# Redesigning a minibinder against a glyoxalase-like domain-containing protein

The target is a glyoxalase-like domain-containing protein.

Target sequence: MARDVQITFDCADPAALAAFWAEALGYQVQEPPRGFDSWEQALDAFGVPPEKRNDASAVVDPEGSGPRLFFQRVPEGKQVKNRVHLDVRAAPGLAGDERMAALEAEAERLASHGARRLERHEPAPPLAGGHIVMADPEGNEFCLD

Starting binder sequence: SYPFDVEEKVKGITYEDGRMVIRFLILKKDGKFYLDTEGVLRQITKYEYDRLYKIAIIDLWNLPQ

Computed backbone of the complex, before any changes:
Amino acid sequence: MARDVQITFDCADPAALAAFWAEALGYQVQEPPRGFDSWEQALDAFGVPPEKRNDASAVVDPEGSGPRLFFQRVPEGKQVKNRVHLDVRAAPGLAGDERMAALEAEAERLASHGARRLERHEPAPPLAGGHIVMADPEGNEFCLD
Amino acid sequence: SYPFDVEEKVKGITYEDGRMVIRFLILKKDGKFYLDTEGVLRQITKYEYDRLYKIAIIDLWNLPQ
Repeated sequence: MARDVQITFDCADPAALAAFWAEALGYQVQEPPRGFDSWEQALDAFGVPPEKRNDASAVVDPEGSGPRLFFQRVPEGKQVKNRVHLDVRAAPGLAGDERMAALEAEAERLASHGARRLERHEPAPPLAGGHIVMADPEGNEFCLD
Repeated sequence: SYPFDVEEKVKGITYEDGRMVIRFLILKKDGKFYLDTEGVLRQITKYEYDRLYKIAIIDLWNLPQ
């Protein structure tokens, strides 16, 4: 039986990074536990001090099919290129110049949300459809493809 | 409840049989750190406190919506 996975980001600012990935994936920030009307209410009830309330965050697929992304605050910063990255399917069903135009438009949109453009890789049919390498606001590499 | 105010009192929660159950409480008072499990209070190190706090936060985000 196939197992579900969660993707976890170690980061400096869980709330901000979660907001970015919600925007990039069409996900939404996870709602508070059952019985609470807000995260503020839940964090109060569980005794989390105000200065520690951004120690974690998460975003979920509102359709319930994609994996949860979990964000946890760590003191260590990124030092080298990540060895794992996400591929965001930003041009489904498109090829060639139409694909690259859609990917370029998405790259510009995400840059306005704090991403940074790194590289563009041209289509090389039949094996490669082209893609754009990006960094999220904390410098984690990901691809638009 | 405790006979004095504490600076921090954080709940470690687990989910059993569809209900939230307090697994532990961690407390901070006057530069000292404590763990309460099933009513038994013992002093712990800052390192132990910080680790249990991280567990409590992760568990909070894993509770059912």

All structures and binding changes here are computed predictions, not laboratory measurements.

## Round 1: Ile13Glu

The Ile13Glu variant of the binder loses predicted affinity. Ile13, on the binder's first strand, rests against the target's Phe46. Glutamate still reaches that ring, but a charged group is probably a poorer partner for its nonpolar surface. The binder's Lys11 also loses its hydrogen bond to the backbone of target Ala45. The starting design remains the running best.

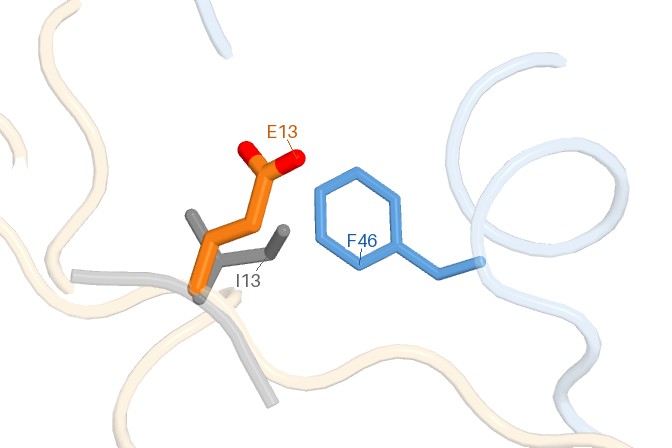
Ile13Glu beside target Phe46, with the old side chain in gray, the new one in orange and the target in blue. In every panel, a dashed line is a polar contact in that particular model; the text goes by what most predictions agree on, which may be fewer bonds.

## Round 2: Val10Ser

The binder carrying Val10Ser is predicted to bind far more weakly than the running best. Val10, on the first strand, only grazes target Phe46, Gly47 and Pro49, and serine makes no lasting contact. The binder's Glu8 leaves target Pro49, while its Lys11 loses hydrogen bonds to the target backbone at Ala45 and Phe46. Valine favors strand structure and may hold these neighbors in place, and it is retained.

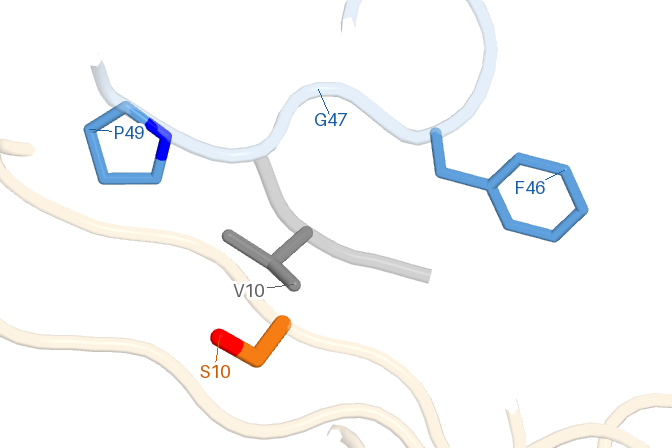
Val10Ser with target Phe46, Gly47 and Pro49.

## Round 3: Glu8Gln and Ile58Arg

With Glu8Gln and Ile58Arg, computed affinity decreases relative to the running best. On the first strand, Gln8 keeps glutamate's contact with target Pro49 and avoids the like charge of target Glu51, but gives up a salt bridge to target Lys52. On the helix, Ile58 lies against target Phe70, whereas arginine finds no stable partner. The binder's Tyr53 also loses its hydrogen bond to the backbone of target Lys52. Either substitution could be responsible, and neither is kept.

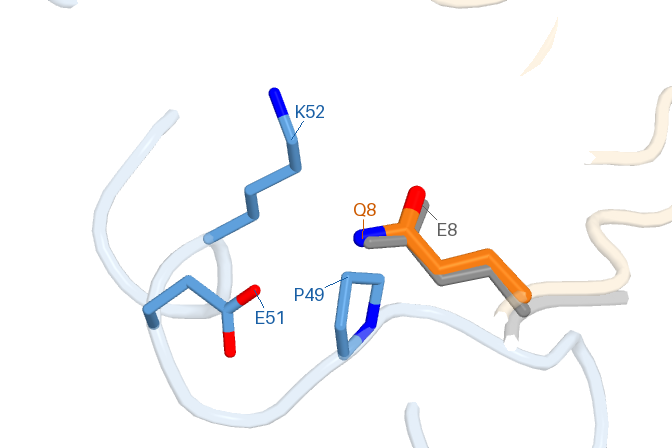
Glu8Gln with target Pro49, Glu51 and Lys52.

## Round 4: Tyr53Gln, Lys54His and Pro64Val

After Tyr53Gln, Lys54His and Pro64Val, the binder is expected to hold the target much more loosely than the running best does. On the helix, Gln53 touches target Pro49 and Lys52 but lacks tyrosine's hydrogen bonds to target Lys52 and Asp55. His54 bonds to that aspartate, where lysine only brushed target Gln72. In the binder's tail, Val64 loses proline's backbone hydrogen bond with target Arg34.

Some packing appears elsewhere, but the binder's Glu8 leaves target Pro49 and Lys52, and its Trp61 leaves target Phe70. The cost cannot be assigned to one substitution, and all three are dropped.

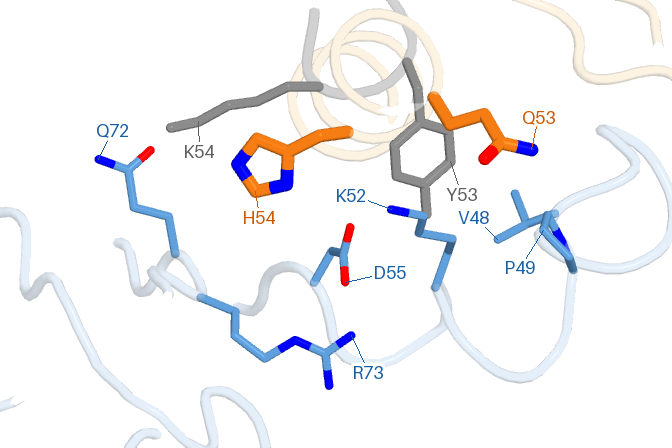
Tyr53Gln and Lys54His near target Pro49, Lys52, Asp55 and Gln72.

## Round 5: Leu60Val

For Leu60Val, the predicted outcome is a loss of affinity. Leu60, on the binder's helix, sits against target Trp39 and Phe46. Valine touches both, and the binder's Met20 gains contact with Phe46, so the contacts alone do not explain the loss. Shorter and less suited to helices, valine may fit the site less snugly. Leucine stays.

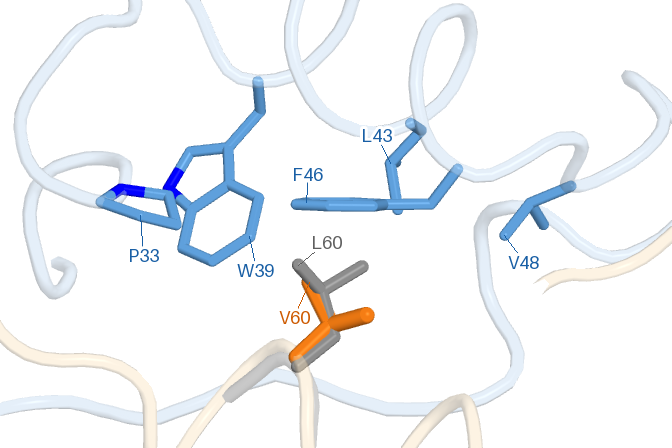
Leu60Val among target Pro33, Trp39, Leu43, Phe46 and Val48.

## Round 6: Glu8Asp, Val10Leu and Tyr49Ile

Modelled binding strength with Glu8Asp, Val10Leu and Tyr49Ile is far lower than for the running best. The shorter Asp8 loses target Pro49 and Lys52, Leu10 merely skims target Phe46 and Gly47, and Ile49, on the helix, gives up tyrosine's faint contact with Lys52.

The binder's Asp50 gains a salt bridge to that lysine, but its Tyr53 loses its hydrogen bonds to the target and its Lys11 no longer leans on target Phe46. With changes on both strand and helix, the cause is unclear. None is kept.

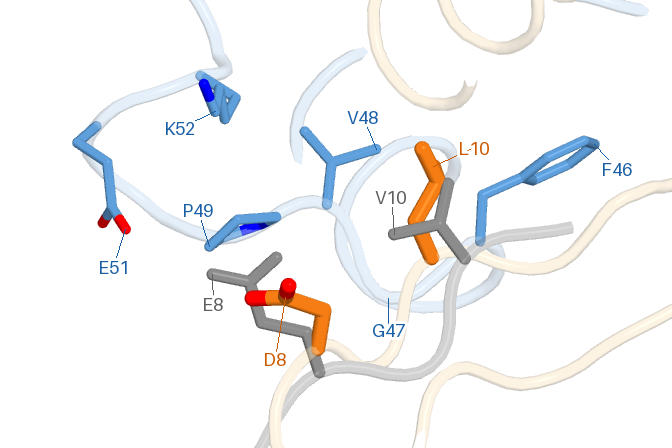
Glu8Asp and Val10Leu along target Phe46, Gly47, Pro49 and Lys52.

## Round 7: Tyr53Met

The Tyr53Met variant gains predicted affinity. At this helix position, tyrosine hydrogen-bonds to target Asp55 and the backbone of target Lys52. Methionine gives up those bonds and settles against target Pro49 and Lys52. The binder's Ile57 now reaches target Lys52 and Asp55, and the salt bridge to Lys52 passes from the binder's Glu8 to its Asp50.

A flexible, nonpolar side chain may let the helix seat more closely, which can outweigh hydrogen bonds that must compete with water. This variant becomes the running best.

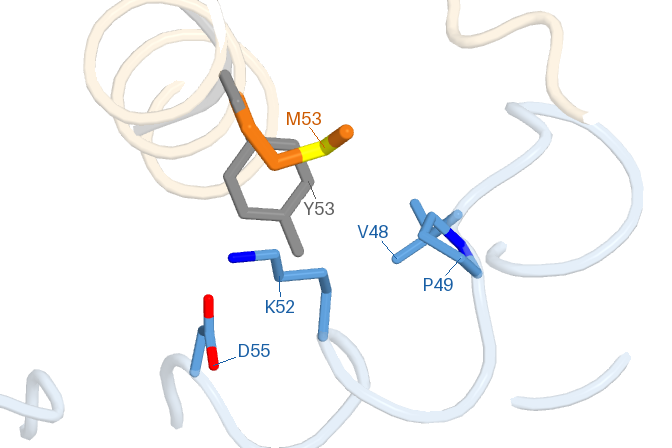
Tyr53Met with target Val48, Pro49, Lys52 and Asp55.

## Round 8: Glu8Lys and Leu60Phe

The binder carrying Glu8Lys and Leu60Phe falls far short of the running best in predicted binding. It cannot be placed reliably on the target, so its contacts are unknown. Phenylalanine may crowd the space Leu60 fills beside target Trp39 and Phe46, while Lys8 reverses a charge near target Pro49 and Glu51. Both substitutions are discarded.

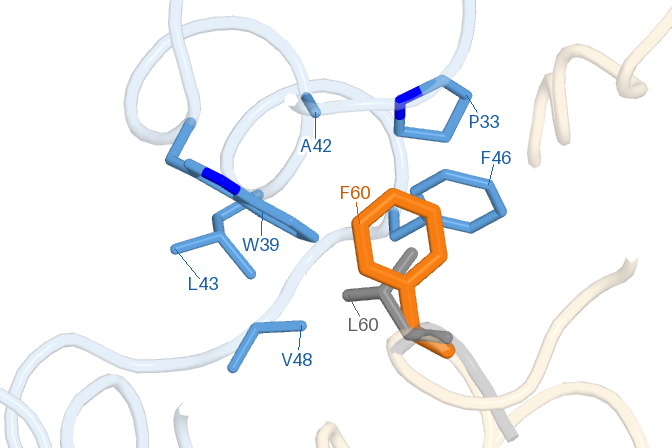
Leu60Phe with target Pro33, Trp39, Leu43 and Phe46.

## Round 9: Asp50Ile, Ile57Tyr and Leu60Arg

With Asp50Ile, Ile57Tyr and Leu60Arg on the helix, computed affinity drops sharply relative to the running best. No trustworthy bound arrangement emerges, but the old contacts suggest causes. Ile50 cannot form a salt bridge to target Lys52, Tyr57 adds bulk where isoleucine meets target Val48, Lys52 and Asp55, and Arg60 brings charge to an aromatic patch. The running best is unchanged.

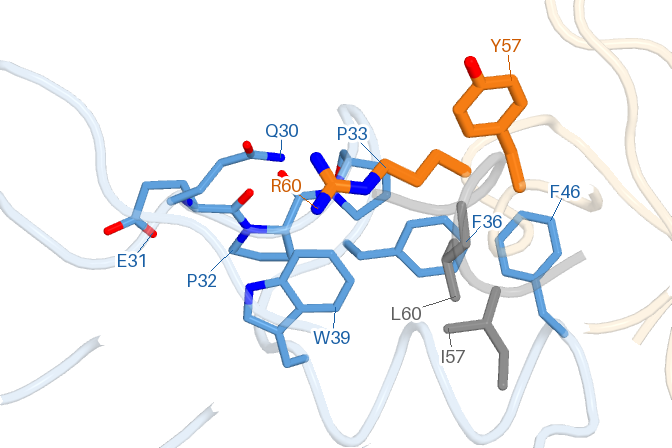
Leu60Arg and Ile57Tyr, overlaid on the earlier design's pose, near target Pro33, Phe36, Trp39 and Phe46.

## Round 10: Gly12Ser and Thr45Asn

After Gly12Ser and Thr45Asn, the binder is predicted to hold the target more tightly than the running best does. Neither position 12, on the first strand, nor position 45, in a loop, has a lasting target contact before or after. Elsewhere, the binder's Tyr15 gains a hydrogen bond to target Arg34, and its Leu60 reaches target Pro33. Replacing a flexible glycine might steady the strand, though the two effects cannot be separated. Both substitutions join the running best.

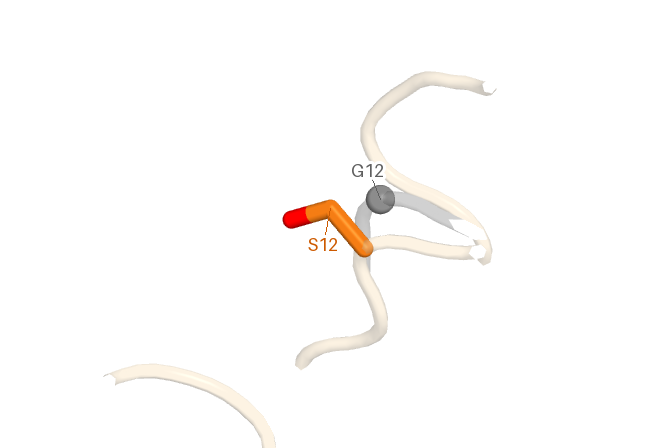
Gly12Ser, with no target residue close enough to draw.

## Round 11: Glu8Gln

For Glu8Gln alone, the prediction is essentially no change in affinity. Glutamine preserves the contact with target Pro49 and removes the like charge near target Glu51, so length may matter more here than negative charge. This casts suspicion on Ile58Arg in round 3, although Glu8 then still had a salt bridge to lose. The running best keeps glutamate.

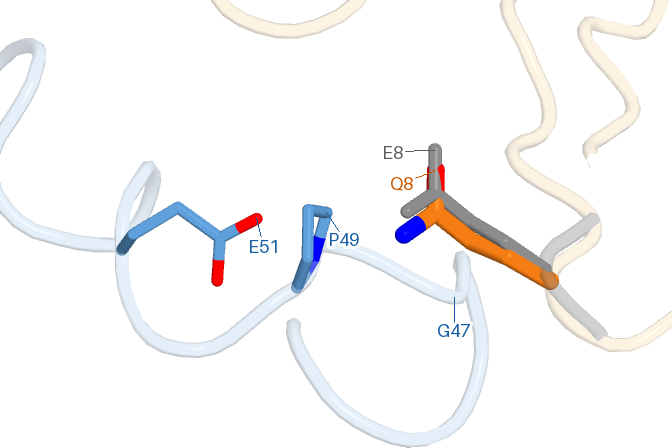
Glu8Gln with target Gly47, Pro49 and Glu51.

## Round 12: Val6Ile and Ala56Phe

Predicted binding strength with Val6Ile and Ala56Phe is much lower than for the running best. Loop position 6 stays off the interface. On the helix, Phe56 reaches target Phe46 and Val48, which alanine does not. However, the binder's Lys11 loses its hydrogen bond to target Ala45 and its packing against Phe46, and its Tyr15 shifts its bond to the backbone of target Arg34. New contacts can come at the expense of existing ones. The pair is set aside.

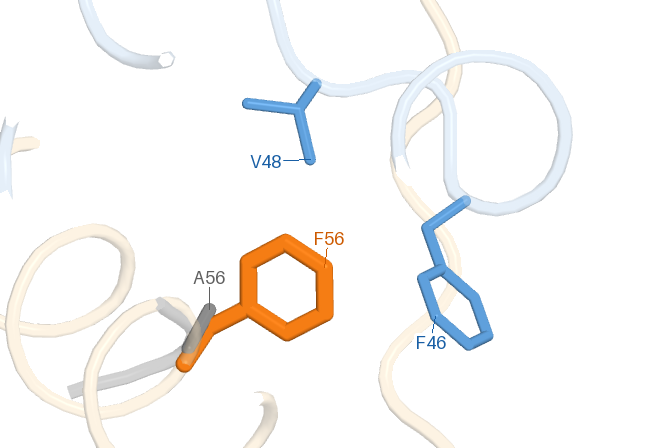
Ala56Phe beside target Phe46 and Val48.

## Round 13: Glu7Lys and Gln43Arg

The variant with Glu7Lys and Gln43Arg loses predicted affinity. These positions, on the first and fourth strands, do not engage the target in either form. The binder's Lys54 gains a hydrogen bond to the backbone of target Arg73, but its Glu8 and Lys11 lose their packing on target Pro49 and Phe46, respectively. The added positive charge may shift how the binder sits. Neither substitution is carried forward.

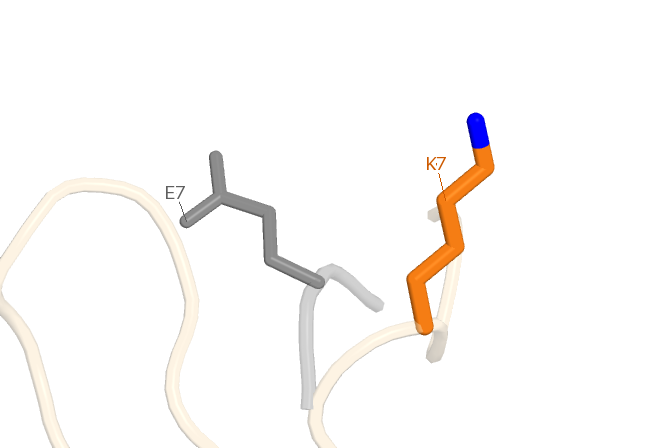
Glu7Lys, with no target residue near enough to show.

## Round 14: Phe33Tyr

The binder carrying Phe33Tyr matches the running best in predicted binding. Neither ring makes steady contact with the target from this position on the binder's third strand, so the added hydroxyl probably has little to affect. The running best stands.

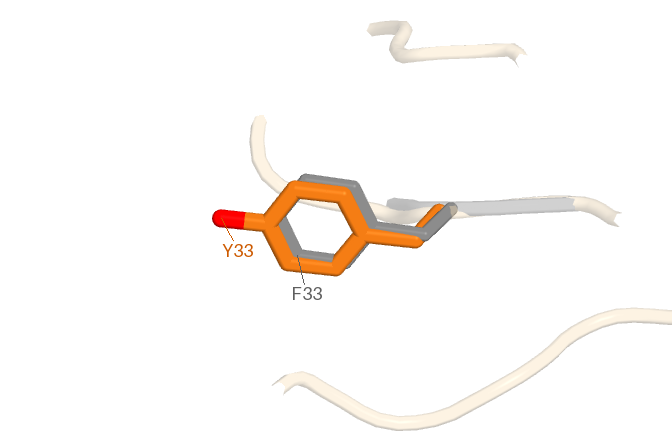
Phe33Tyr on the binder, with no target residue in drawing range.

## Round 15: Asp50Asn

With Asp50Asn, computed affinity is about level with the running best. The helix loses its salt bridge to target Lys52, leaving the neutral asparagine in only glancing contact. That bridge appears to contribute little, as is common for charges that water can also satisfy. Aspartate stays.

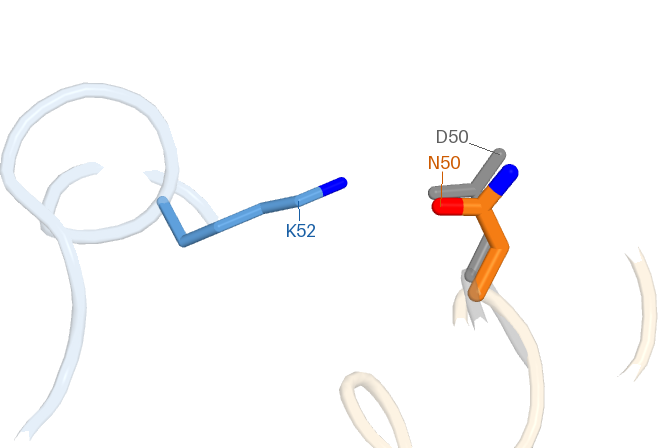
Asp50Asn beside target Lys52.

## Round 16: Met53Tyr

After Met53Tyr, the binder is expected to hold the target more loosely than the running best does. Tyrosine recovers its hydrogen bonds to target Lys52 and Asp55, and the salt bridge returns from the binder's Asp50 to its Glu8. The binder's Ile57, however, loses both of those target residues. This mirrors round 7 and supports the inference that close packing matters more here than polar bonds. Methionine is retained.

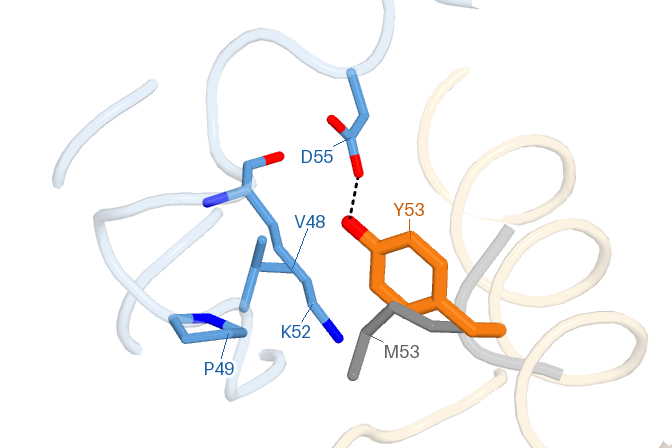
Met53Tyr with target Val48, Pro49, Lys52 and Asp55.

## Round 17: Phe33Tyr and Ala56Phe

For Phe33Tyr with Ala56Phe, the predicted outcome is a loss of affinity. Tyr33 remains off the interface, while Phe56 gains contact with target Val48. The binder's Lys11 again loses its bond to target Ala45 and its packing on target Phe46, and its Tyr15 releases target Arg34. Since Phe33Tyr alone is neutral, the bulk at position 56 is the likely cause. The pair is not adopted.

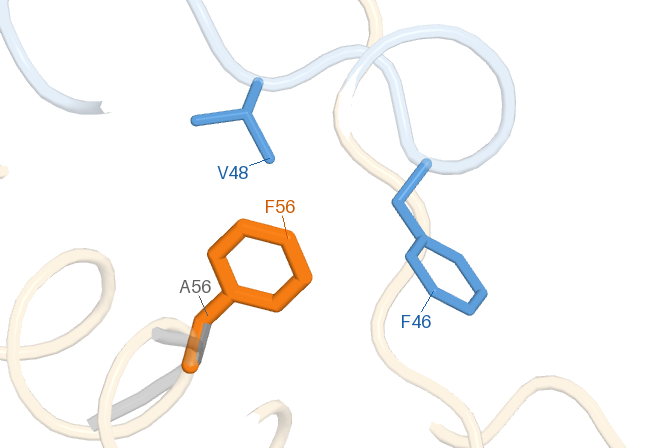
Ala56Phe with target Phe46 and Val48.

## Round 18: Met20Phe and Leu60Val

Modelled binding strength with Met20Phe and Leu60Val is far below that of the running best. Met20, on the second strand, lightly touches target Arg34, and Leu60 nestles against target Pro33, Trp39 and Phe46. The variant's placement is too uncertain to give new contacts. Valine is already unfavorable in round 5, and a rigid ring at position 20 may compound the problem. Both are dropped.

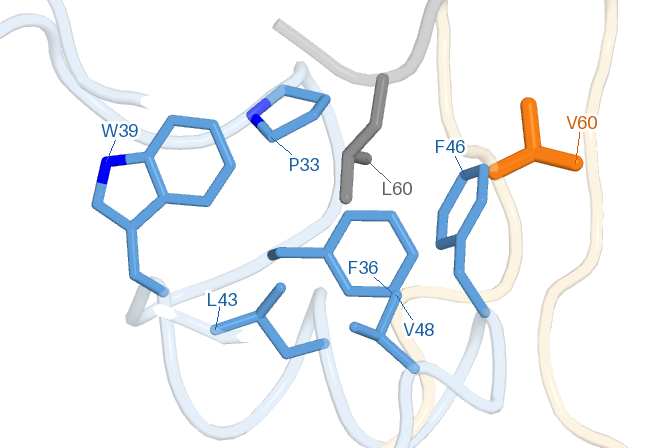
Leu60Val, overlaid on the earlier design's pose, among target Pro33, Trp39, Leu43 and Phe46.

## Round 19: Lys28Ser, Phe33Tyr and Ala56Phe

The variant with Lys28Ser, Phe33Tyr and Ala56Phe gains greatly in predicted affinity. None of these positions holds a steady target contact before or after, including Phe56 this time. The binder even loses its hydrogen bonds from Lys11 to target Ala45 and from Tyr15 to target Arg34, along with its Asp50 salt bridge, so the contacts do not explain the gain.

Only Lys28Ser, on the second strand, distinguishes this variant from that of round 17. It therefore makes the difference in this combination, perhaps by changing how the fold accommodates the rings, though its effect alone is unknown. All three substitutions are kept.

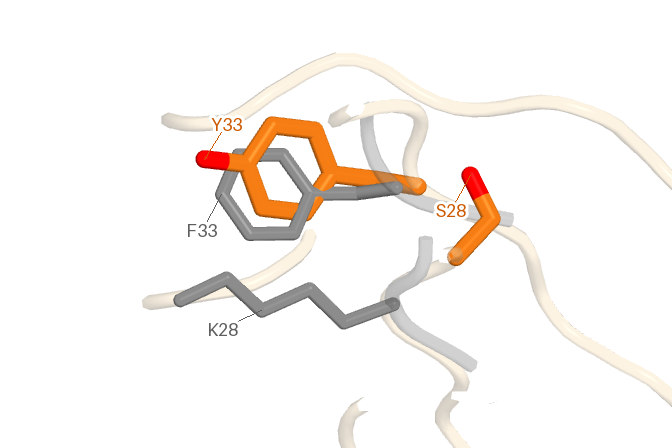
Lys28Ser and Phe33Tyr, with the earlier binder overlaid on the variant's pose and no target residue close enough to draw.

## The final design

The best design overall comes from round 19 and carries Gly12Ser, Lys28Ser, Phe33Tyr, Thr45Asn, Tyr53Met and Ala56Phe. It is predicted to bind far better than the starting design, with a confidently modelled interface.

Final binder sequence: SYPFDVEEKVKSITYEDGRMVIRFLILSKDGKYYLDTEGVLRQINKYEYDRLMKIFIIDLWNLPQ

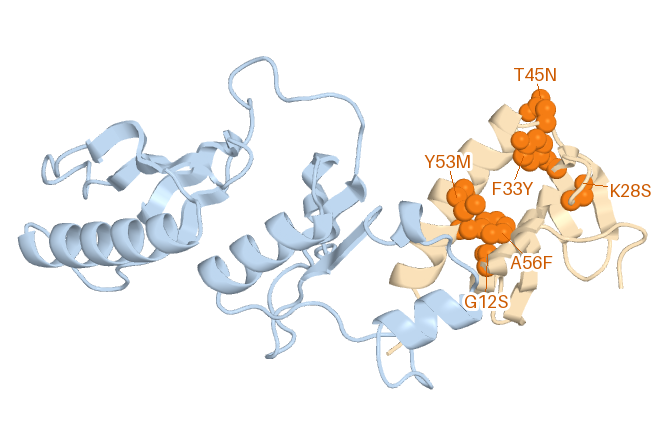
The final complex, with the target in pale blue, the binder in pale orange and the side chains that differ from the start as orange spheres.

## What this target wants from a binder

The predictions favor nonpolar side chains of moderate size on the binder's helix: Leu60 against target Trp39 and Phe46, Ile57 against target Val48, Lys52 and Asp55, Ile58 against target Phe70, and a flexible Met53 against target Pro49 and Lys52. The binder's Trp61, never varied, spans target Gln30, Trp39, Ala56 to Ala58 and Phe70. Beyond it, the binder's Asn62 bonds to target Arg68, its Leu63 covers target Pro33 and Phe46, and its tail backbone bonds to target Arg34.

On the first strand, the predictions favor Lys11 and a nonpolar Ile13 against target Phe46, valine at position 10, and glutamate or glutamine at position 8 to reach target Pro49. They disfavor glutamate at 13, serine at 10, tyrosine at 53 and every tested variant that replaces Leu60, while a salt bridge to target Lys52 appears dispensable. Positions away from the interface also matter, and are best judged in combination: a bulky Phe56 appears in a favored design only when Ser28 accompanies it.